Q: The target is a YD repeat-containing protein from Hymenobacteraceae.

Target sequence: MKEQITFPAPGESLTRTITFDGDRVTQISDVLQGQRPTTSTVVYGYNVKGEVISTTLVDPQGLPLEAFAFEHDANGLVKKVDWYNKKQNPGSPQLALYATKEYTYTDKKLINVKNWLVTGSPRLLLNDFNFTYDAKGNVTQVHEYRVLGYIDNNPDNYNDIVINVTYTYDDKMNPYKESWYMKYLPTGLFIPGLSQNNIVATTSATTLEGTKKGPGANFNTNMYNFTNTTTYAYTDKGRPNTATYSGGSVRTFTYKCE

Starting minibinder: DRKEEILDVLQGFFARYMQEFGGYDPYFDDFIQELFDGLDTDDDFDLEEFLEDFLDDNPDFYDPFHRSFLRRFRRRVDRL

In silico complex, binder last:
Amino acid sequence: MKEQITFPAPGESLTRTITFDGDRVTQISDVLQGQRPTTSTVVYGYNVKGEVISTTLVDPQGLPLEAFAFEHDANGLVKKVDWYNKKQNPGSPQLALYATKEYTYTDKKLINVKNWLVTGSPRLLLNDFNFTYDAKGNVTQVHEYRVLGYIDNNPDNYNDIVINVTYTYDDKMNPYKESWYMKYLPTGLFIPGLSQNNIVATTSATTLEGTKKGPGANFNTNMYNFTNTTTYAYTDKGRPNTATYSGGSVRTFTYKCE
Amino acid sequence: DRKEEILDVLQGFFARYMQEFGGYDPYFDDFIQELFDGLDTDDDFDLEEFLEDFLDDNPDFYDPFHRSFLRRFRRRVDRL
């Protein structure tokens, strides 16, 4: 499958290309078109059993910028993701472990993700996500507890927020439902990969909650309060060929076997 | 005043990023928090200097989604 996002700004688009070797994804390339084109590539690493154990973001010269390491449970579901990056030493060619996500499932559905900062001891909570599903298997709500950063690098001094995102859906099959490789692109949580249908509306709302109110208490929570809508056009097989976003961007899907 | 205009632009771009990306990205959250802190505490805040420093400290913020966001955000702020 090939995707393109056309932005409201003139002449700018983003194209995602997935490369296969047999049934294995070898890489995913993103190309930003415009005045100064940018290319990034995520390279997939496998163990001898054929499980994805790593994804690595590389620059155009093939140098690693970040990497993710994956552990799977006995059911083959991702249970742990280690994030390696350069945030602790930006000038180094070496990546260092920065954060760890822990995944929890009920009936093979992802119900919780905890994200931990692991640069020191003890580890510090960054995010706690909880997922709610409807009877069709769509994620209808994500409840997130988030720490808005640790003030003065003090683990006992932080502000926090609760973010609730709700989703509504069409009745058509999601193009990402059969895209098993999308769960290994963990730059963020990818809600379409957890759902059955296509998102038509997203509503995000916040409250302040916490034990401390320092400089982070001035953080503008309004940025997390919004509503988005998406309109689709479909192929004859009922798959999206375009998604038009309320913000003005347009995503185009190209399917190889249609 | 200027701070509020920049934050309004940021809110609109964050909502768009959530649609385009399909989720949350901790790098983006760090960017937003650092930008807000700079705007709130520095009367002489310079967006170009902030962006240069942020990218120097976060070389893995190289992803085309992040780069496109930064270009569009900066361009919109320049029109204020």

A: All the structures and effects on binding discussed here are computed, not measured.

Q: The first step is S68P. The binder's Ser68, in helix 4, rests against the target's Phe7 and Leu32. Which direction does predicted affinity move?

A: Sharply downward, with no reliable bound structure to inspect. Proline lacks a backbone amide hydrogen and probably disrupts the helix. The starting design remains the template, the best so far, on which each mutation is made.

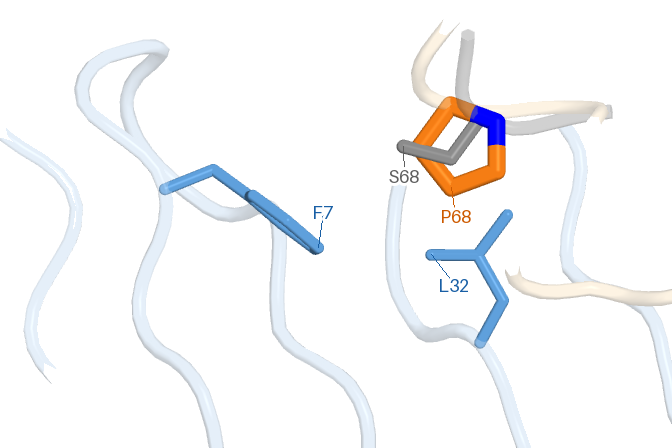
S68P beside Phe7 and Leu32, with the old side chain gray, the new one orange and target residues blue. Dashes in these pictures mark polar contacts in a single prediction; the discussion ignores those that don't recur across predictions.

Q: In Q19L/R67Y, the binder's Gln19 hydrogen-bonds to the target's Thr230 and Thr229 backbone, while Arg67 grazes Leu32 and Thr38. Is the variant predicted to bind less or more avidly than the template?

A: Far less avidly, again without a trustworthy placement. Leucine cannot make glutamine's side-chain hydrogen bonds, a plausible cause, though Tyr67 may contribute.

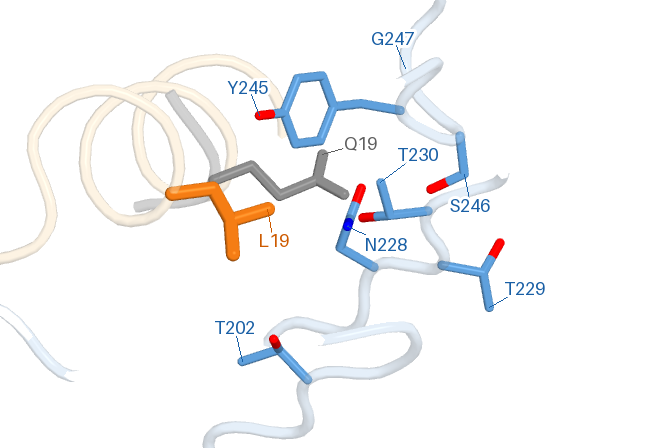
Q19L near the target's Asn228, Thr229, Thr230 and Tyr245.

Q: The binder's Phe36, in helix 2, lies against a target loop at Asn218, Phe219 and Asn220. Which direction does modelled binding move with F36Q?

A: Upward. Gln36 still touches Phe219 and Asn220 and adds a hydrogen bond to the Asn220 backbone. This largely polar loop seems to suit an amide better than a ring. F36Q joins the template.

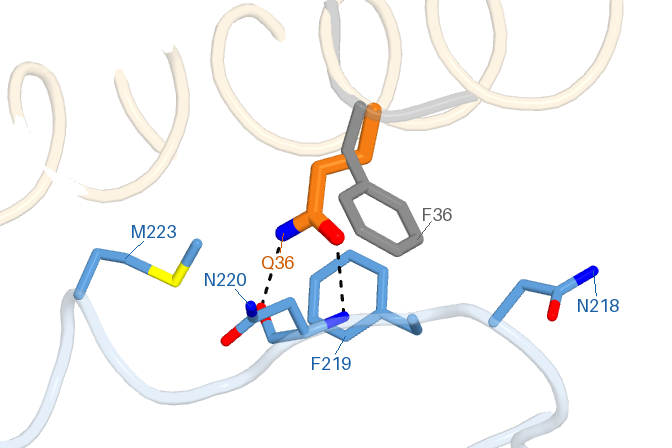
F36Q beside the target's Asn218, Phe219 and Asn220.

Q: R16E/Q36E changes that glutamine along with the binder's Arg16, which touches the target's Gly247. Would you expect it to loosen the binder's hold?

A: Yes, the predicted hold loosens. Glu16 reaches Tyr245 and hydrogen-bonds to Ser249. Glu36 bonds to Asn220 but loses the backbone bond and the Phe219 contact. Glutamate cannot donate a hydrogen bond as glutamine does, which may matter, but neither mutation is isolated.

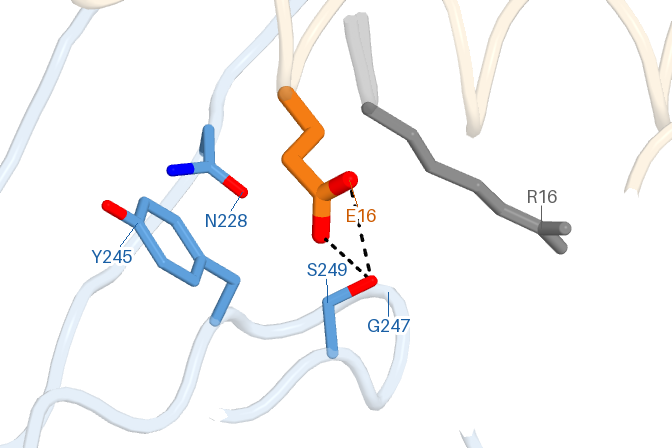
R16E near the target's Tyr245, Gly247 and Ser249.

Q: The binder's Phe65, in helix 4, contacts the target's Ile5 and Leu14. How does F65L alter the computed interaction?

A: It leaves it essentially unaltered. Leu65 keeps Leu14 and trades Ile5 for Phe7, so the ring appears dispensable. The template keeps phenylalanine.

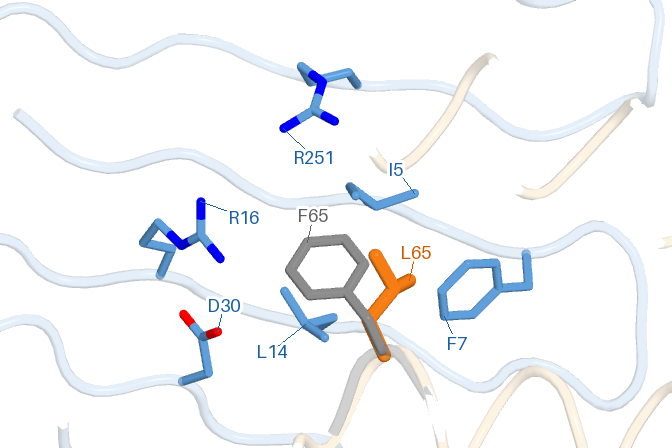
F65L among the target's Ile5, Phe7 and Leu14.

Q: Back to the binder's Ser68, against the target's Phe7 and Leu32. Where does S68D land relative to the template in predicted affinity?

A: Far below it. Asp68 touches the same pair, placing a charge against hydrophobic side chains and near the target's Glu12. Shedding water and facing a like charge are both likely costs.

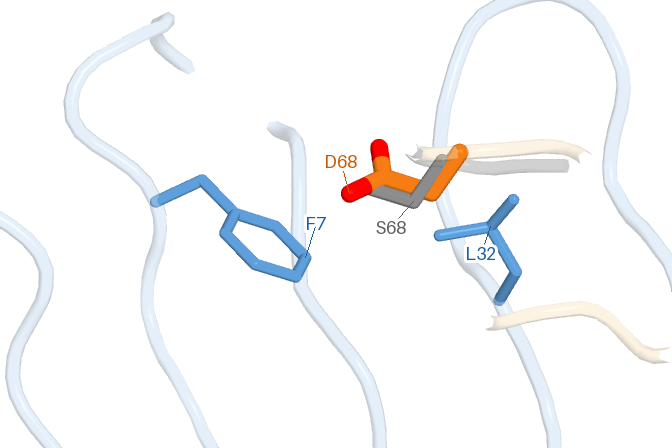
S68D against the target's Phe7 and Leu32.

Q: The binder's Asp57, in helix 3, only brushes the target's Pro90. Which direction does predicted affinity move with D57E?

A: Nowhere much, so the template stands. Glu57 skims Lys86, Lys87 and Pro90 without forming a salt bridge, and probably remains too peripheral to matter.

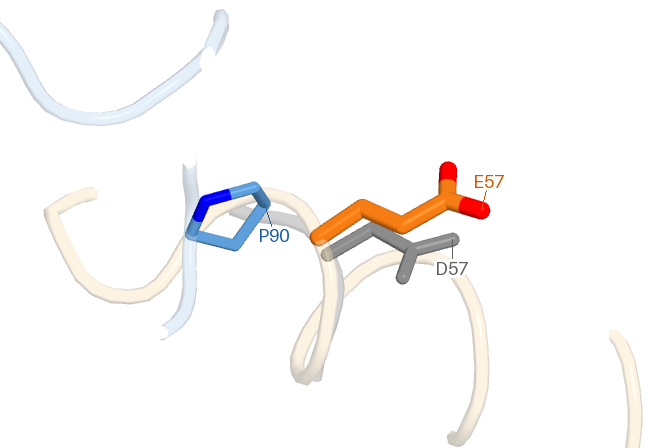
D57E near the target's Pro90.

Q: Take I32T/D60S. The binder's Ile32 nestles against the target's Phe219, Met223 and Tyr224, and Asp60 touches Leu65 near the like-charged Glu66. Is predicted binding less or more avid?

A: About equally avid, and neither mutation is kept. Thr32 retains only Met223, while Ser60 hydrogen-bonds to the Leu65 backbone and touches Glu66. Relief of repulsion might offset the lost packing, or both effects may be small.

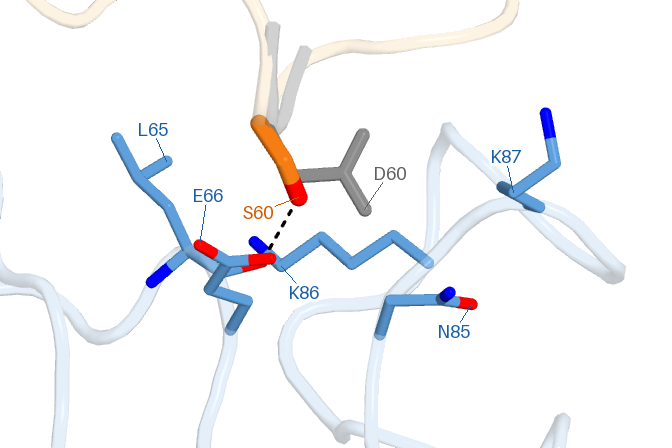
D60S beside the target's Leu65 and Glu66.

Q: In L7F/D30S, the binder's Leu7 touches the target's Asn220, and Asp30 forms a salt bridge with Lys87. Which direction does computed binding move?

A: Downward. Phe7 still meets Asn220, but the binder's Gln36 no longer packs there, and Ser30 hardly reaches Lys87. Either crowding by the ring or the lost charge pair could be responsible.

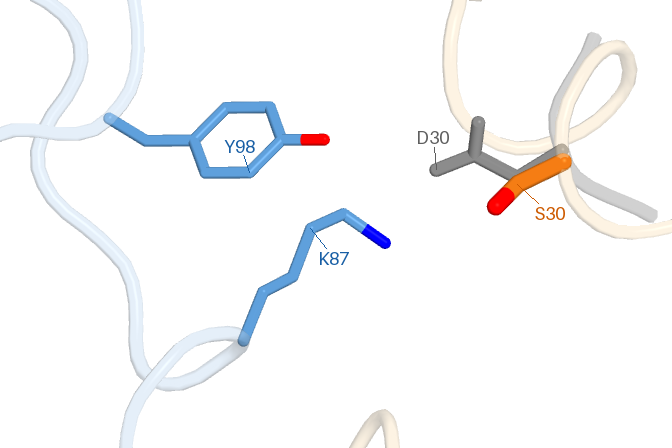
D30S near the target's Lys87 and Tyr98.

Q: The binder's Arg71 hydrogen-bonds to the target's Thr38 and Arg36 backbone, close to Arg36's positive charge. Arg75 grazes Ala9 and Glu12. Would you expect R71N/R75D to loosen the hold?

A: No, it is predicted to tighten it. Asn71 hydrogen-bonds to Glu12 and still touches Arg36, while Asp75 forms a salt bridge with Arg36. Exchanging repulsion for attraction is the likely benefit, though the credit cannot be divided. Both enter the template.

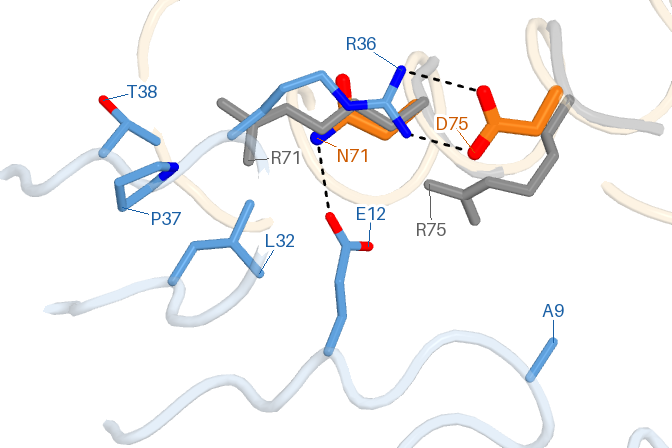
R71N/R75D near the target's Glu12, Arg36 and Thr38.

Q: The binder's Pro64, in helix 4, touches the target's Leu14 and the strand stretches Asp30 to Leu32 and Thr38 to Ser40. How does P64A alter the modelled interaction?

A: Hardly at all, and the template is unchanged. Ala64 keeps Asp30 and Thr38, and its backbone hydrogen-bonds to Ser40, perhaps compensating for the reduced packing.

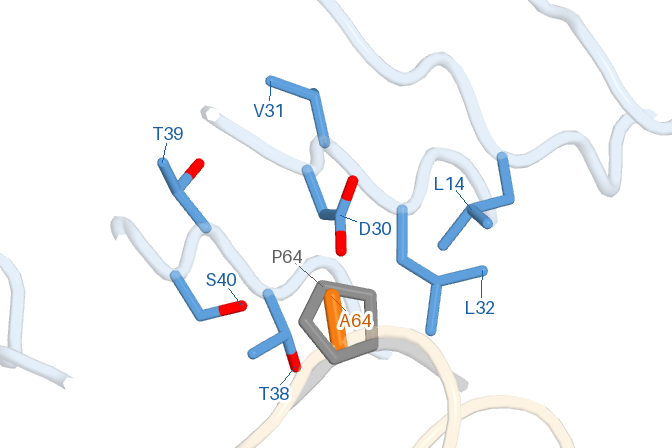
P64A near the target's Asp30, Thr38 and Ser40.

Q: The binder's Gln33, in helix 2, leans on the target's Leu148 and Phe219. Where does Q33E land in predicted affinity?

A: On par with the template, which stays. Glu33 touches only Leu148, and its charge has no evident partner or opponent.

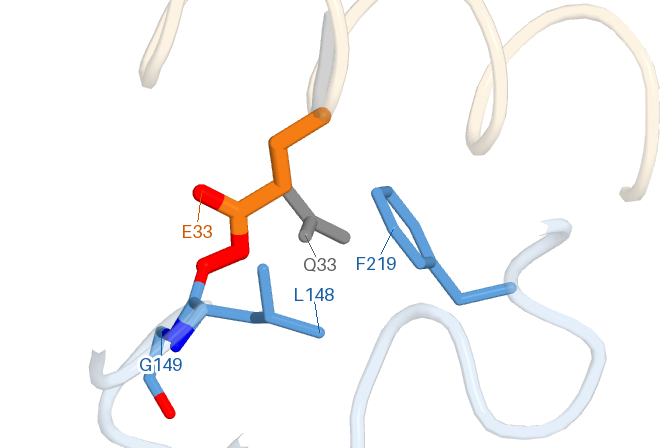
Q33E beside the target's Leu148 and Phe219.

Q: The binder's Ala15, in helix 1, sits against the target's Phe226, with its backbone hydrogen-bonded to Asn228. Which direction does predicted affinity move with A15Y?

A: Steeply downward. Tyr15 keeps both interactions and also presses on Asn228, but the binder's Phe14 loses Phe226 and Leu7 loses Asn220. The large ring probably pushes the helix out of its close fit.

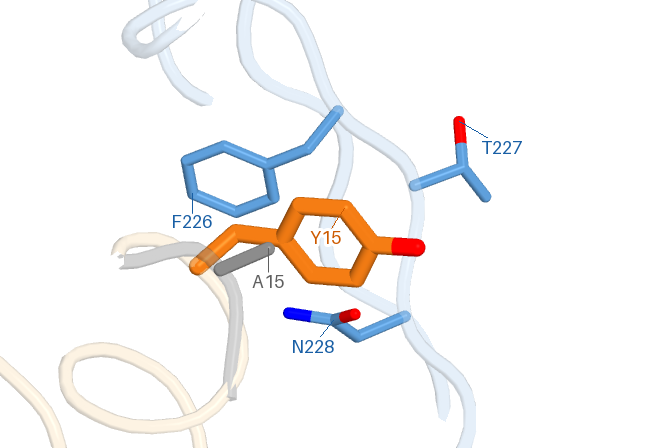
A15Y beside the target's Phe226 and Asn228.

Q: Now Q19W/G22I. The binder's Gln19 bonds to the target's Thr229 and Thr230, and Gly22, in a loop, makes a backbone-to-backbone hydrogen bond with Ile191. Is predicted binding less or more avid?

A: Much less avid. Trp19 bonds to Asn228 and touches Tyr245, while Ile22 meets Phe190 and Pro192, but the original hydrogen bonds are gone. Bulk at either position could disturb the fit, so the blame cannot be assigned.

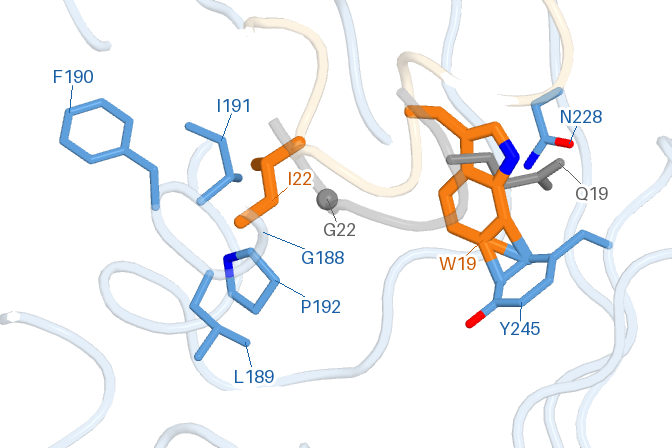
Q19W/G22I near the target's Phe190, Ile191, Pro192, Asn228 and Tyr245.

Q: In P64A/F65K, the binder's Pro64 lies across the target strands around Asp30 and Ser40, and Phe65 touches Ile5, Leu14 and Arg16. Which direction does modelled binding move?

A: Upward, and both mutations join the template. Ala64 again bonds to Ser40 through its backbone, Lys65 only grazes Leu14 and Thr187, and the binder's Phe21 now meets Ile5. P64A alone is neutral, which points to Lys65 or the combination, though lysine's sparse contacts do not explain the gain.

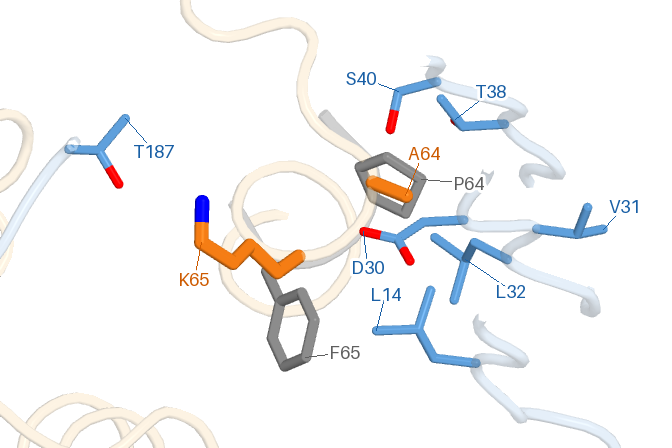
P64A/F65K near the target's Leu14, Asp30, Ser40 and Thr187.

Q: The binder's Arg16 touches the target's Gly247, and Met18 rests on Phe226. Would you expect R16D/M18Y to loosen the hold?

A: No, the predicted hold is about unchanged, so the template stays. Asp16 nearly leaves Gly247, while Tyr18 keeps Phe226, adds Val165 and hydrogen-bonds to Tyr167. There seems to be room for a ring here, without a net gain for the pair.

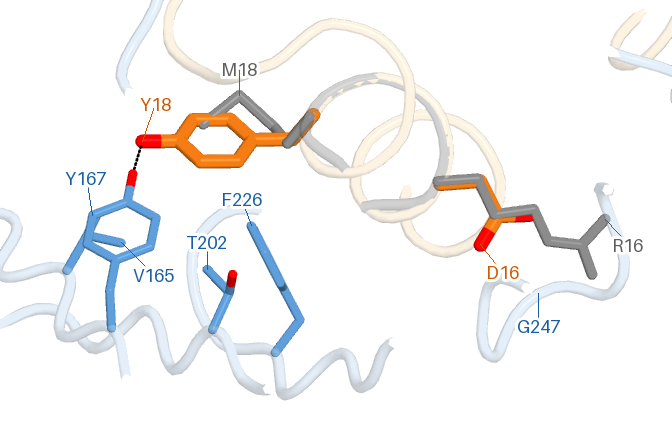
M18Y/R16D near the target's Val165, Tyr167, Phe226 and Gly247.

Q: The binder's Gln11 touches the target's Met223 and hydrogen-bonds to the Asn225 backbone, while Gln33 contacts Phe219. How does Q11K/Q33E alter the computed interaction?

A: It stays much the same, and neither is adopted. Lys11 preserves both interactions and adds Asn222, while Glu33 touches Leu148 and Phe219. Lysine can apparently stand in as a long hydrogen-bond donor.

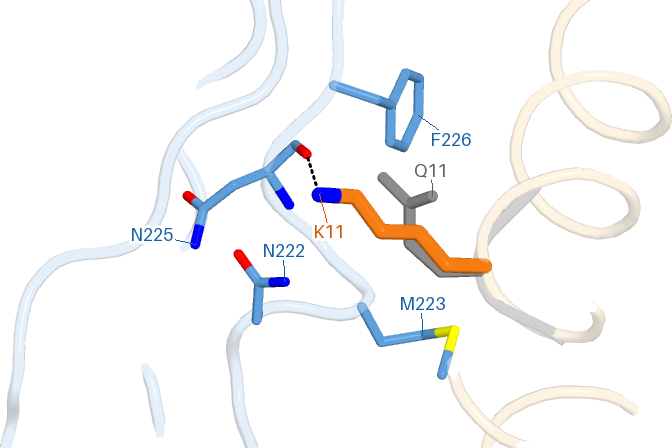
Q11K beside the target's Asn222, Met223 and Asn225.

Q: In Q33E/S68A, the binder's Gln33 touches the target's Phe219, and Ser68 touches Phe7 and Leu32. Where does the variant land in predicted affinity?

A: On par, leaving the template as it is. Both new residues keep those contacts. Unlike proline or aspartate, alanine is both uncharged and comfortable in a helix, which probably explains its tolerance at position 68.

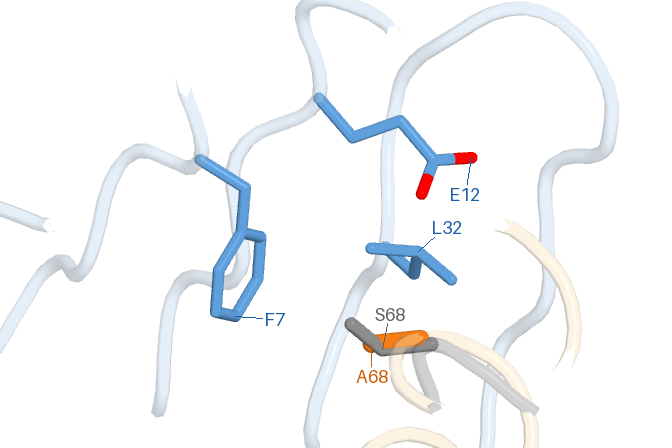
S68A near the target's Phe7, Glu12 and Leu32.

Q: Which design is best overall?

A: The template carrying F36Q/P64A/F65K/R71N/R75D. It is predicted to bind far better than the starting design, with a confidently modelled interface.

Final sequence: DRKEEILDVLQGFFARYMQEFGGYDPYFDDFIQELQDGLDTDDDFDLEEFLEDFLDDNPDFYDAKHRSFLNRFRDRVDRL

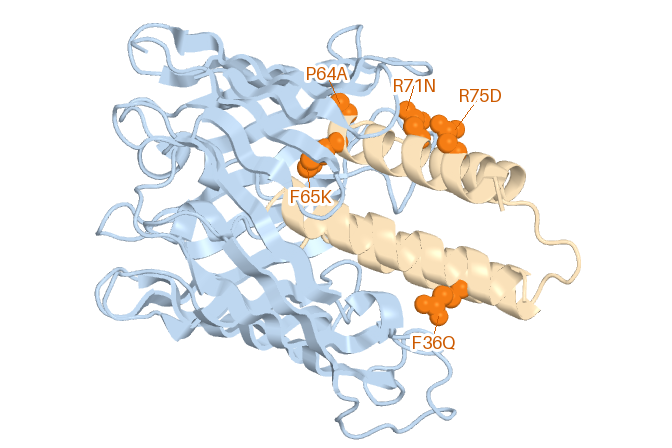
The final complex, with the target pale blue, the binder pale orange and the side chains that differ from the start as orange spheres.

Q: What does this target want from a binder?

A: The predictions favor a helix 1 that fits closely along the target's Met223 to Thr230, with the binder's Phe14 and Met18 on Phe226, a small residue at 15 and a hydrogen-bond donor at 11. They also favor keeping Gln19 and Gly22, although those are only changed alongside other mutations. Next to them, the binder's Tyr24 pairs its backbone with the target's Leu189, and Asp29 forms a salt bridge with Arg146.

At binder position 36, they favor a neutral amide that bonds to the target's Asn220 backbone. In helix 4, they favor Ala64 together with Lys65, a small uncharged residue at 68, and Asn71 with Asp75 facing the target's Arg36. Binder positions 33 and 57 tolerate glutamate without benefit.

The things to avoid are a bulky ring at binder position 15, proline or negative charge at 68, a pair of arginines near the target's Arg36 and, more tentatively, hydrophobic replacements that give up the hydrogen bonds of the binder's Gln19.